User: The target is a predicted nucleic acid-binding protein containing a PIN domain, from unclassified Candidatus Kentron.

Target sequence, possibly a single domain: MKQICIDTHLLIWGVQGHASAGQEEMVPRTKTFFQDCRKSKLRVMVPSIVVGEFLMGIEINDHVDTVKRLQNSFILQPYDSLAAVVFARLWRERKESGLLESIRSESPPVTRSESKADAMIVATAIAAKAGIIYSHDMGLKKFADKDISVIEMPRKEYQVNAPLQYPPAQ

Starting minibinder: GKKKEKKLLYYAIEKRIMEILSEDDPSPREKKIFKGLVAMLQNLDDPKKAAEKIKELGLTKEEVLKALNEYKKEHEKEFKEYEKAQ

A model of the two together, with the target as the first chain:
């Protein structure tokens, strides 16, 4: 399919241009990744729960303009009744298999609320027929299990060396 | 060296995955190859596990690599440029 799904960190890194200490390289990595998606004519979907999580870190007065900016670059995918049905099925399956308990025992542990958010992301992606989820979140990857693939963005060492070259200040 | 060959391999895998994802209606064989390539990426440090996952798809690792090499040949100029940049 011509569609991929991304999570909240890719928006923080690639749209807001913000990273935690020690993760600064993720900003250019994500911006390069978005350029590659555009060159490949991939549609990039953002689940509505991810939009909400992203907006939690944005001033309220900037929310409308931020959403308009996101709409120009991404497909903002609503959480609909098909996604809700997929969510309910996946949640029961992961609970019955013991996978939810396994995820909560990780280091660092994933809370029940975080697992529900991950489940909603996965369910939205499946309902929208995304081919893959790009995410660096281990809890999300584990919840997706075999129902949809989750992979990280291409590592720097596997990318073409195309440094941003600026002339020295003169 | 072996590190340079690994870089070339995973660059090719990433490029092929994105190309298949960009297709409107990939063939059944392309979908199988896509899943095999994903299995390779998900098991970067465990080639035996990657091969096991590929076998579960009804493929061999050799078939996935052959398809990848055919793709590299079709895009030979791009991969030679990548090689020189490494």
């Amino acid at each position: 399919m011509k569609q991929i799904c991304i999570d909240t960190h890719l928006l923080i890194w690639g749209v807001q241009g913000h990273a935690s200490a020690g993760q600064e390289e993720m900003v250019p990595r994500t911006k390069t990744f978005f350029q590659d998606c555009r060159k490949s004519k991939l549609r990039v979907m953002v689940p509505s729960i991810v939009v909400g999580e992203f907006l939690m870190g944005i001033e309220i007065n900037d929310h409308v303009d931020t959403v308009k900016r996101l709409q120009n670059s991404f497909i903002l995918q609503p959480y609909d009744s098909l996604a809700a049905v997929v969510f309910a099925r996946l949640w029961r399956e992961r609970k019955e298999s013991g996978l939810l308990e396994s995820i909560r025992s990780e280091s660092p542990p994933v809370t029940r609320s975080e697992s529900k958010a991950d489940a909603m992301i996965v369910a939205t992606a499946i309902a929208a027929k995304a081919g893959i989820i790009y995410s660096h979140d281990m809890g999300l990857k584990k919840f997706a299990d075999k129902d949809i693939s989750v992979i990280e963005m291409p590592r720097k060492e596997y990318q073409v060396n195309a440094p941003l070259q600026y002339p020295p200040a003169q | 060296g072996k590190k340079k060959e690994k870089k070339l391999l995973y660059y090719a895998i990433e490029k092929r995955i994105m190309e298949i994802l960009s297709e409107d209606d990939p063939s059944p064989r392309e979908k199988k190859i896509f899943k095999g390539l994903v299995a390779m990426l998900q098991n970067l440090d465990d080639p035996k596990k990657a091969a096991e996952k590929i076998k579960e798809l009804g493929l061999t690792k050799e078939e996935v690599l052959k398809a990848l090499n055919e793709y590299k040949k079709e895009h030979e100029k791009e991969f030679k440029e990548y090689e020189k940049a490494q």

Advisor: All structures and outcomes here are computed, and none rests on a binding measurement.

User: Leu21, in the binder's first helix, rests against target Ile4, Gly131 and Ile132. True or false: L21R is predicted to favor binding.

Advisor: False; it is predicted to disfavor binding strongly. No reliable pose emerges, probably because a long, charged side chain suits this nonpolar patch poorly.

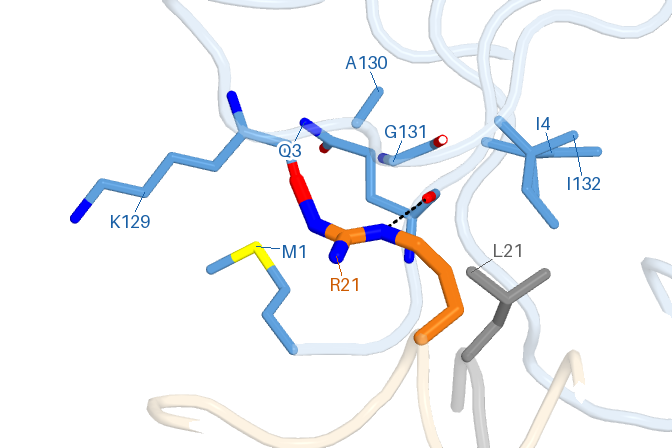
L21R near target Ile4, Gly131 and Ile132, with the old side chain gray, the new one orange and target residues blue. Here and below, any dashes link polar atoms that lie close in one sampled model; the description keeps to bonds found in a majority of the models.

User: Would L21D, at that same patch, make the binder better?

Advisor: Probably not; it looks far worse, and the binder's placement is uncertain. Burying a carboxylate against isoleucines would cost it its surrounding water with little in return.

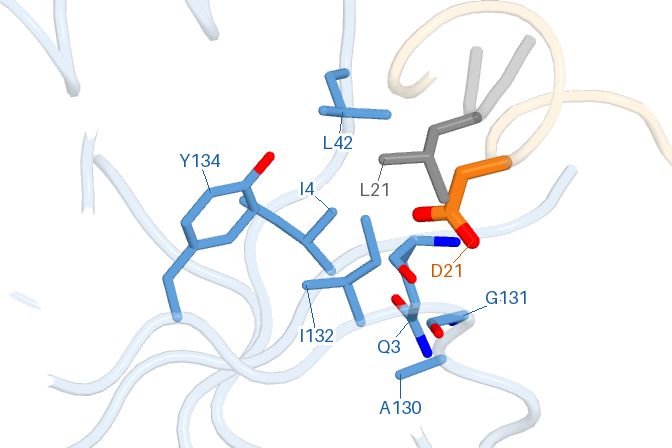
L21D near target Ile4, Gly131 and Ile132.

User: Gln42, in the binder's second helix, hydrogen-bonds to the backbone of target Val150 and touches Ile151. Is the Q42D variant a better binder than the starting design?

Advisor: Yes, it's predicted to be better, and it becomes the working design. Asp42 trades those contacts for a salt bridge with target Lys141. The charge pair seems to outweigh both them and a lost contact between binder Met18 and target Leu42.

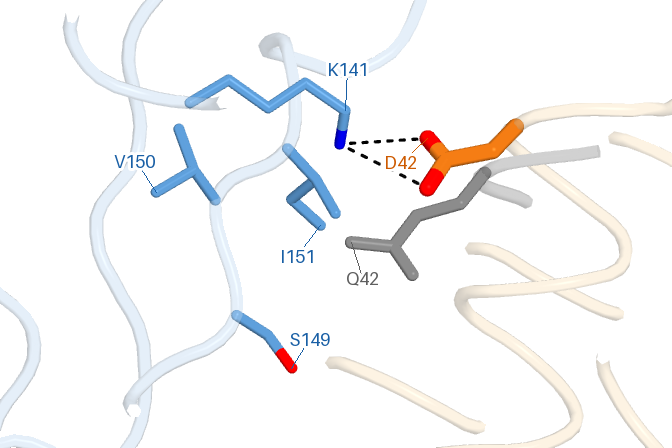
Q42D with target Lys141, Val150 and Ile151.

User: Would L21F, replacing the leucine against target Ile4, Gly131 and Ile132, bind weaker than the working design, or stronger?

Advisor: Much weaker, by prediction, with no dependable pose. Phenylalanine is hydrophobic too, so its broad, rigid ring may simply not fit.

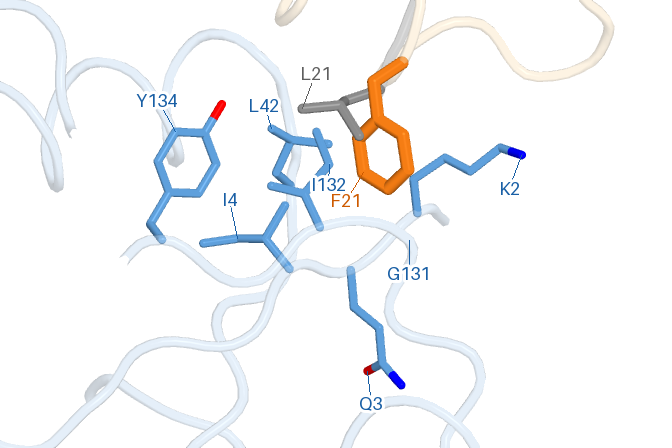
L21F near target Ile4, Ile132 and Tyr134.

User: Lys15, in the binder's first helix, has no consistent contact with the target. True or false: K15E is predicted to favor binding.

Advisor: True, and the mutation is kept. Glu15 forms a salt bridge with target Lys156, against which binder Tyr11 now packs. Binder Glu14 gains a salt bridge and a backbone hydrogen bond with target Arg155, while binder Lys7 and Tyr10 leave target Tyr158. An acid likely complements this basic loop better than lysine does.

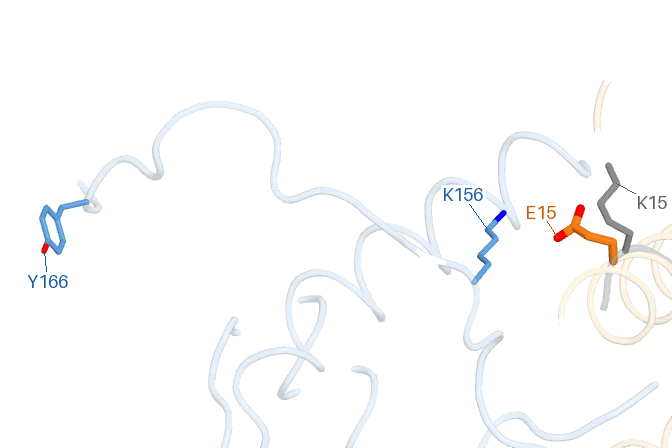
K15E with target Lys156 and Tyr166.

User: Would E15Y, replacing that partner of target Lys156, make the binder better?

Advisor: Probably not; it looks worse. Tyr15 lies against target Pro154 and the binder shifts. Its Tyr11 leaves Lys156 and joins Lys7 and Tyr10 on target Tyr158. Those contacts apparently cannot make up for the salt bridge.

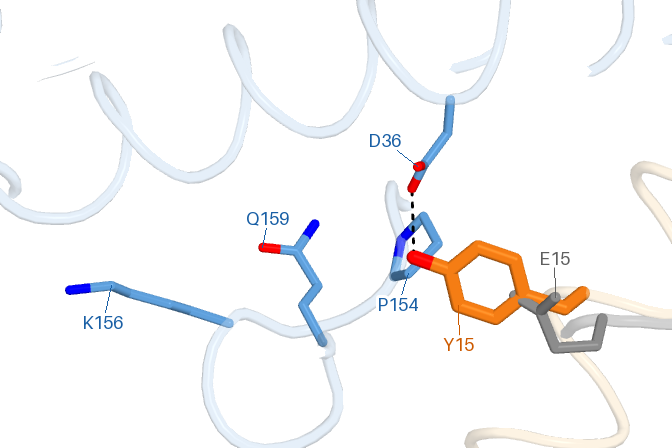
E15Y with target Pro154 and Lys156.

User: Phe34, in the binder's second helix, leans on target Ile132. Is the F34L variant a better binder than the working design?

Advisor: No, they're predicted to be on par, so Phe34 stays. The pose moves and Leu34 only grazes target Gly131, suggesting that the ring's contact is not essential.

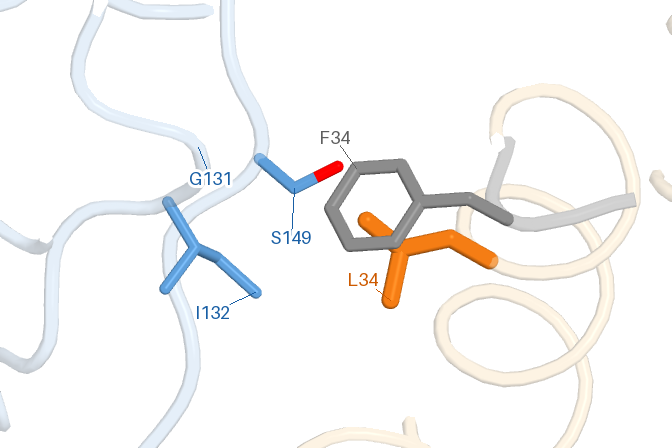
F34L with target Gly131 and Ile132.

User: Tyr10, in the binder's first helix, now lies against target Arg155. Would Y10R bind weaker or stronger?

Advisor: Stronger, the predictions say, and it joins the working design. Arg10 still packs against Arg155, bringing like charges together, and binder Glu14 loses its salt bridge to that residue. Arginines can stack, but these contacts don't explain the gain.

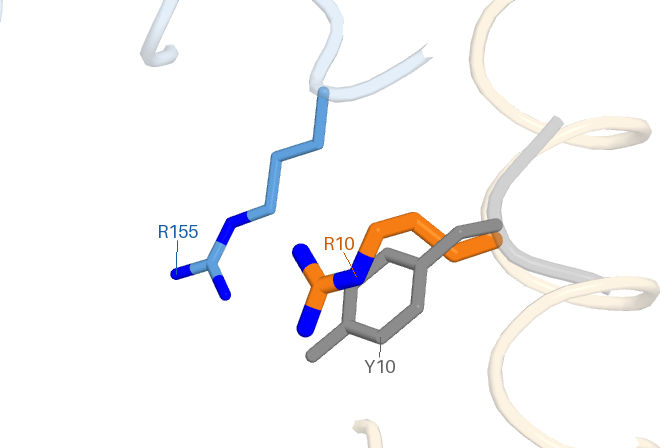
Y10R beside target Arg155.

User: Asp24, in a binder loop, touches target Lys2 and forms a salt bridge with it. True or false: D24S is predicted to favor binding.

Advisor: False; predicted binding is about unchanged, and Asp24 is retained. Ser24 merely brushes target Met1. The lost bridge may be worth little because water competes well for charges near a chain end.

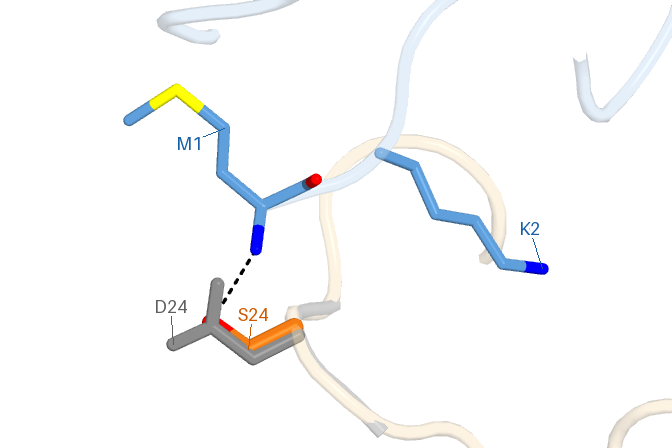
D24S with target Met1 and Lys2.

User: Binder Asp42 pairs with target Lys141. Would D42I make the binder better?

Advisor: Probably not; it looks worse. Ile42 touches target Lys141 and Ile151 but offers no charge. Binder Val38 loses target Ser149 and Ile151, though Leu21 gains target Met1. As with glutamine, a neutral side chain seems to serve less well here than aspartate.

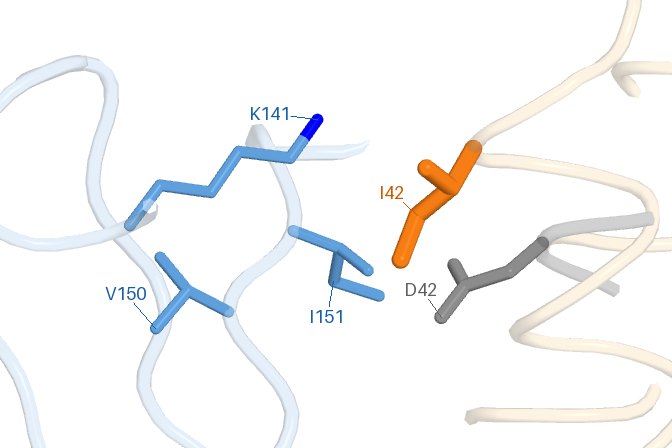
D42I with target Lys141, Val150 and Ile151.

User: Glu23, in the binder's loop, only skims target Met1 and Lys2. Is the E23L variant a better binder than the working design?

Advisor: No, it's predicted to be poorer. Leu23 makes the same faint contacts, while binder Val38 loses target Ile151 and binder Gln86 reaches target Glu157. The local contacts give no clear reason, though a largely exposed leucine would gain little from being hydrophobic.

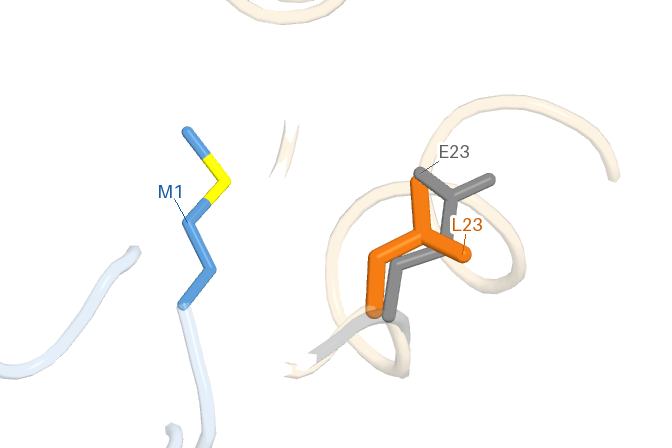
E23L near target Met1, with the old binder laid onto the new pose.

User: Binder Leu21 now contacts target Tyr134 as well as Ile4, Gly131 and Ile132. Would L21R in this working design bind weaker or stronger?

Advisor: Much weaker in the prediction, again without a trustworthy pose. The improvements elsewhere apparently cannot offset a charge at this patch.

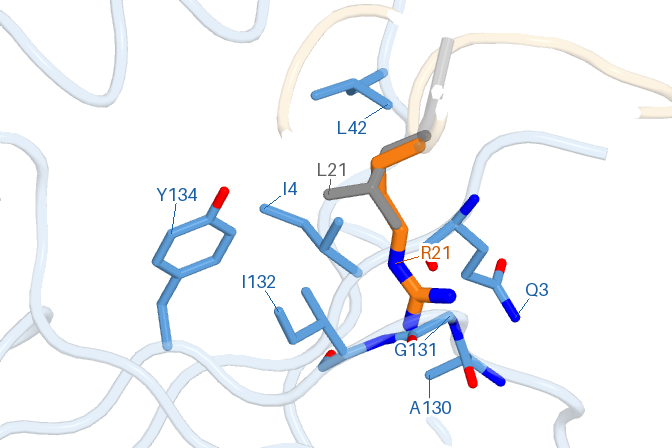
L21R near target Ile4, Ile132 and Tyr134, with the variant laid onto the earlier design's pose.

User: Tyr11, in the binder's first helix, packs against target Lys156. True or false: Y11E is predicted to favor binding.

Advisor: False; it is expected to disfavor binding. Glu11 touches target Tyr158 instead, the pose shifts, and binder Glu15 loses its bridge to Lys156. The tyrosine ring may help hold that lysine in position for pairing.

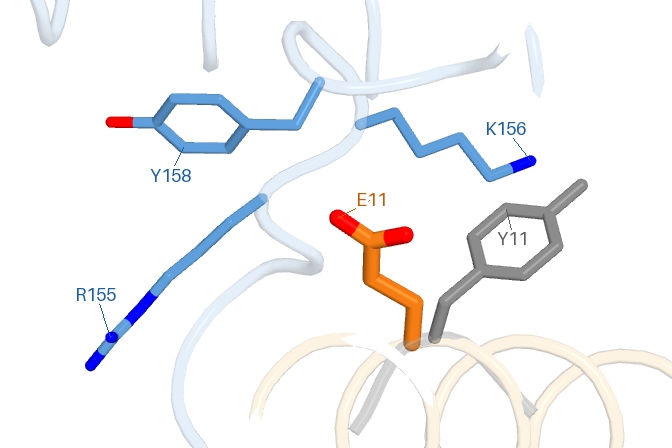
Y11E with target Arg155, Lys156 and Tyr158.

User: Would L21A, shortening the leucine on target Ile4, Gly131, Ile132 and Tyr134, make the binder better?

Advisor: Probably not; it looks worse, though less drastically than the other replacements there. Ala21 hardly reaches target Met1, Ile4 and Leu42, and binder Asp24 loses its contact and salt bridge with target Lys2. Alanine presumably fits but leaves the patch underfilled.

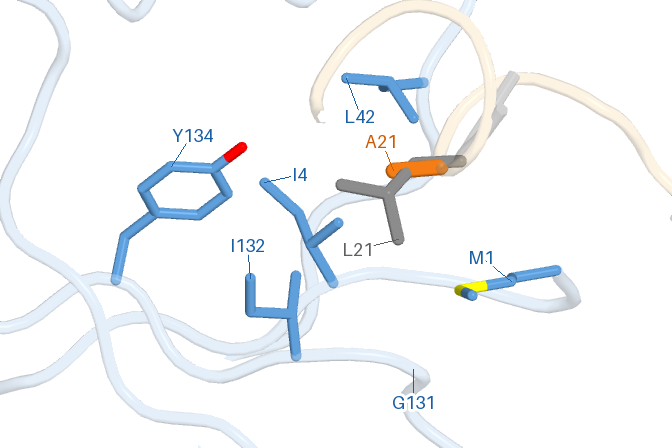
L21A with target Met1, Ile4, Leu42 and Ile132.

User: Glu14, in the binder's first helix, touches target Pro154 and hydrogen-bonds to the backbone of Arg155. Is the E14R variant a better binder than the working design?

Advisor: No, it's predicted to be far poorer. Arg14 keeps Pro154 and bridges to target Glu152, but loses the hydrogen bond and approaches the positive target Arg29. Binder Arg10 leaves Arg155 and Val38 leaves target Ile151, while Leu21 gains target Met1. Arginine cannot accept a backbone hydrogen bond as glutamate can, and repulsion likely adds to the cost.

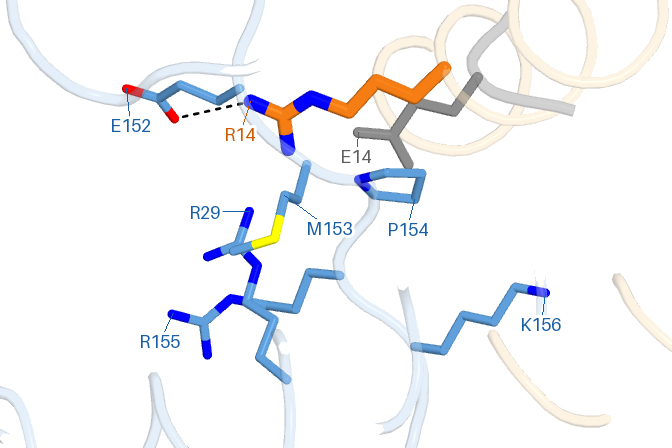
E14R with target Arg29, Glu152, Pro154 and Arg155.

User: Leu41, in the binder's second helix, sits against target Ile151. Would L41F bind weaker or stronger?

Advisor: Weaker, the predictions suggest. Phe41 touches the same isoleucine, so the contacts leave the drop unexplained; the larger ring may fit less comfortably.

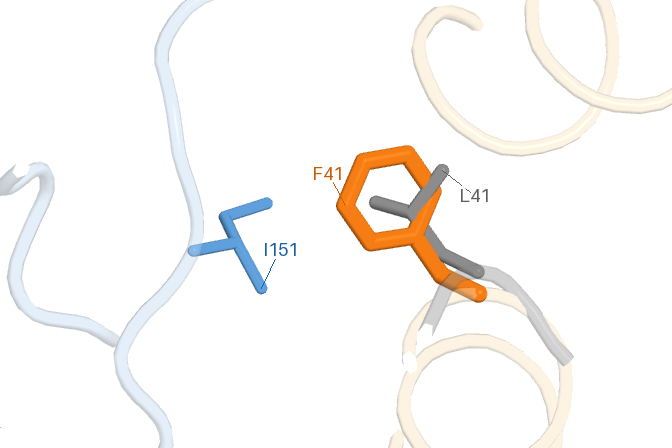
L41F beside target Ile151.

User: Which design is best overall, and what does this target want?

Advisor: The best carries Q42D, K15E and Y10R. It is predicted to bind far better than the start, with a confidently modelled interface.

Final sequence: GKKKEKKLLRYAIEERIMEILSEDDPSPREKKIFKGLVAMLDNLDDPKKAAEKIKELGLTKEEVLKALNEYKKEHEKEFKEYEKAQ

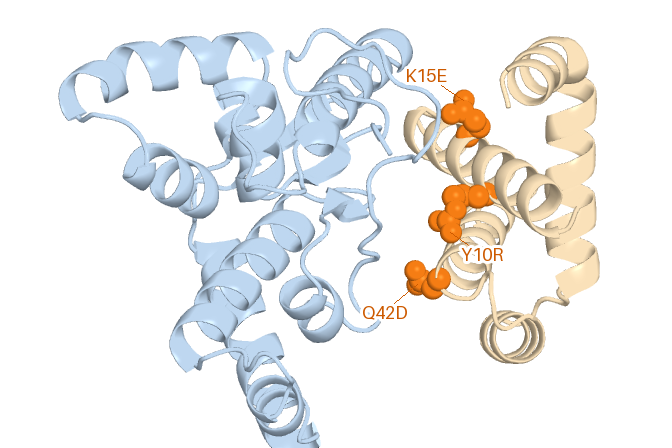
The final complex, with the target pale blue, the binder pale orange and side chains that differ from the start as orange spheres.

The predictions favor leucine at binder position 21, filling the patch of target Ile4, Gly131, Ile132 and Tyr134. Nonpolar Ile17, Val38 and Leu41 on the binder cover target Ile151, though only position 41 is tested.

They also favor acids at binder positions 15 and 42, pairing with target Lys156 and Lys141. Binder Glu14 holds the backbone of target Arg155, and binder Tyr11 rests against Lys156. Arginine is preferred over tyrosine at position 10 for unclear reasons, while position 24 tolerates serine and position 34 leucine.

The changes predicted to hurt most are a charge or an aromatic ring at 21 and arginine at 14. The predictions also advise against shrinking Leu21, enlarging Leu41, putting glutamate at 11, or replacing the acids at 15, 23 and 42 with hydrophobic side chains.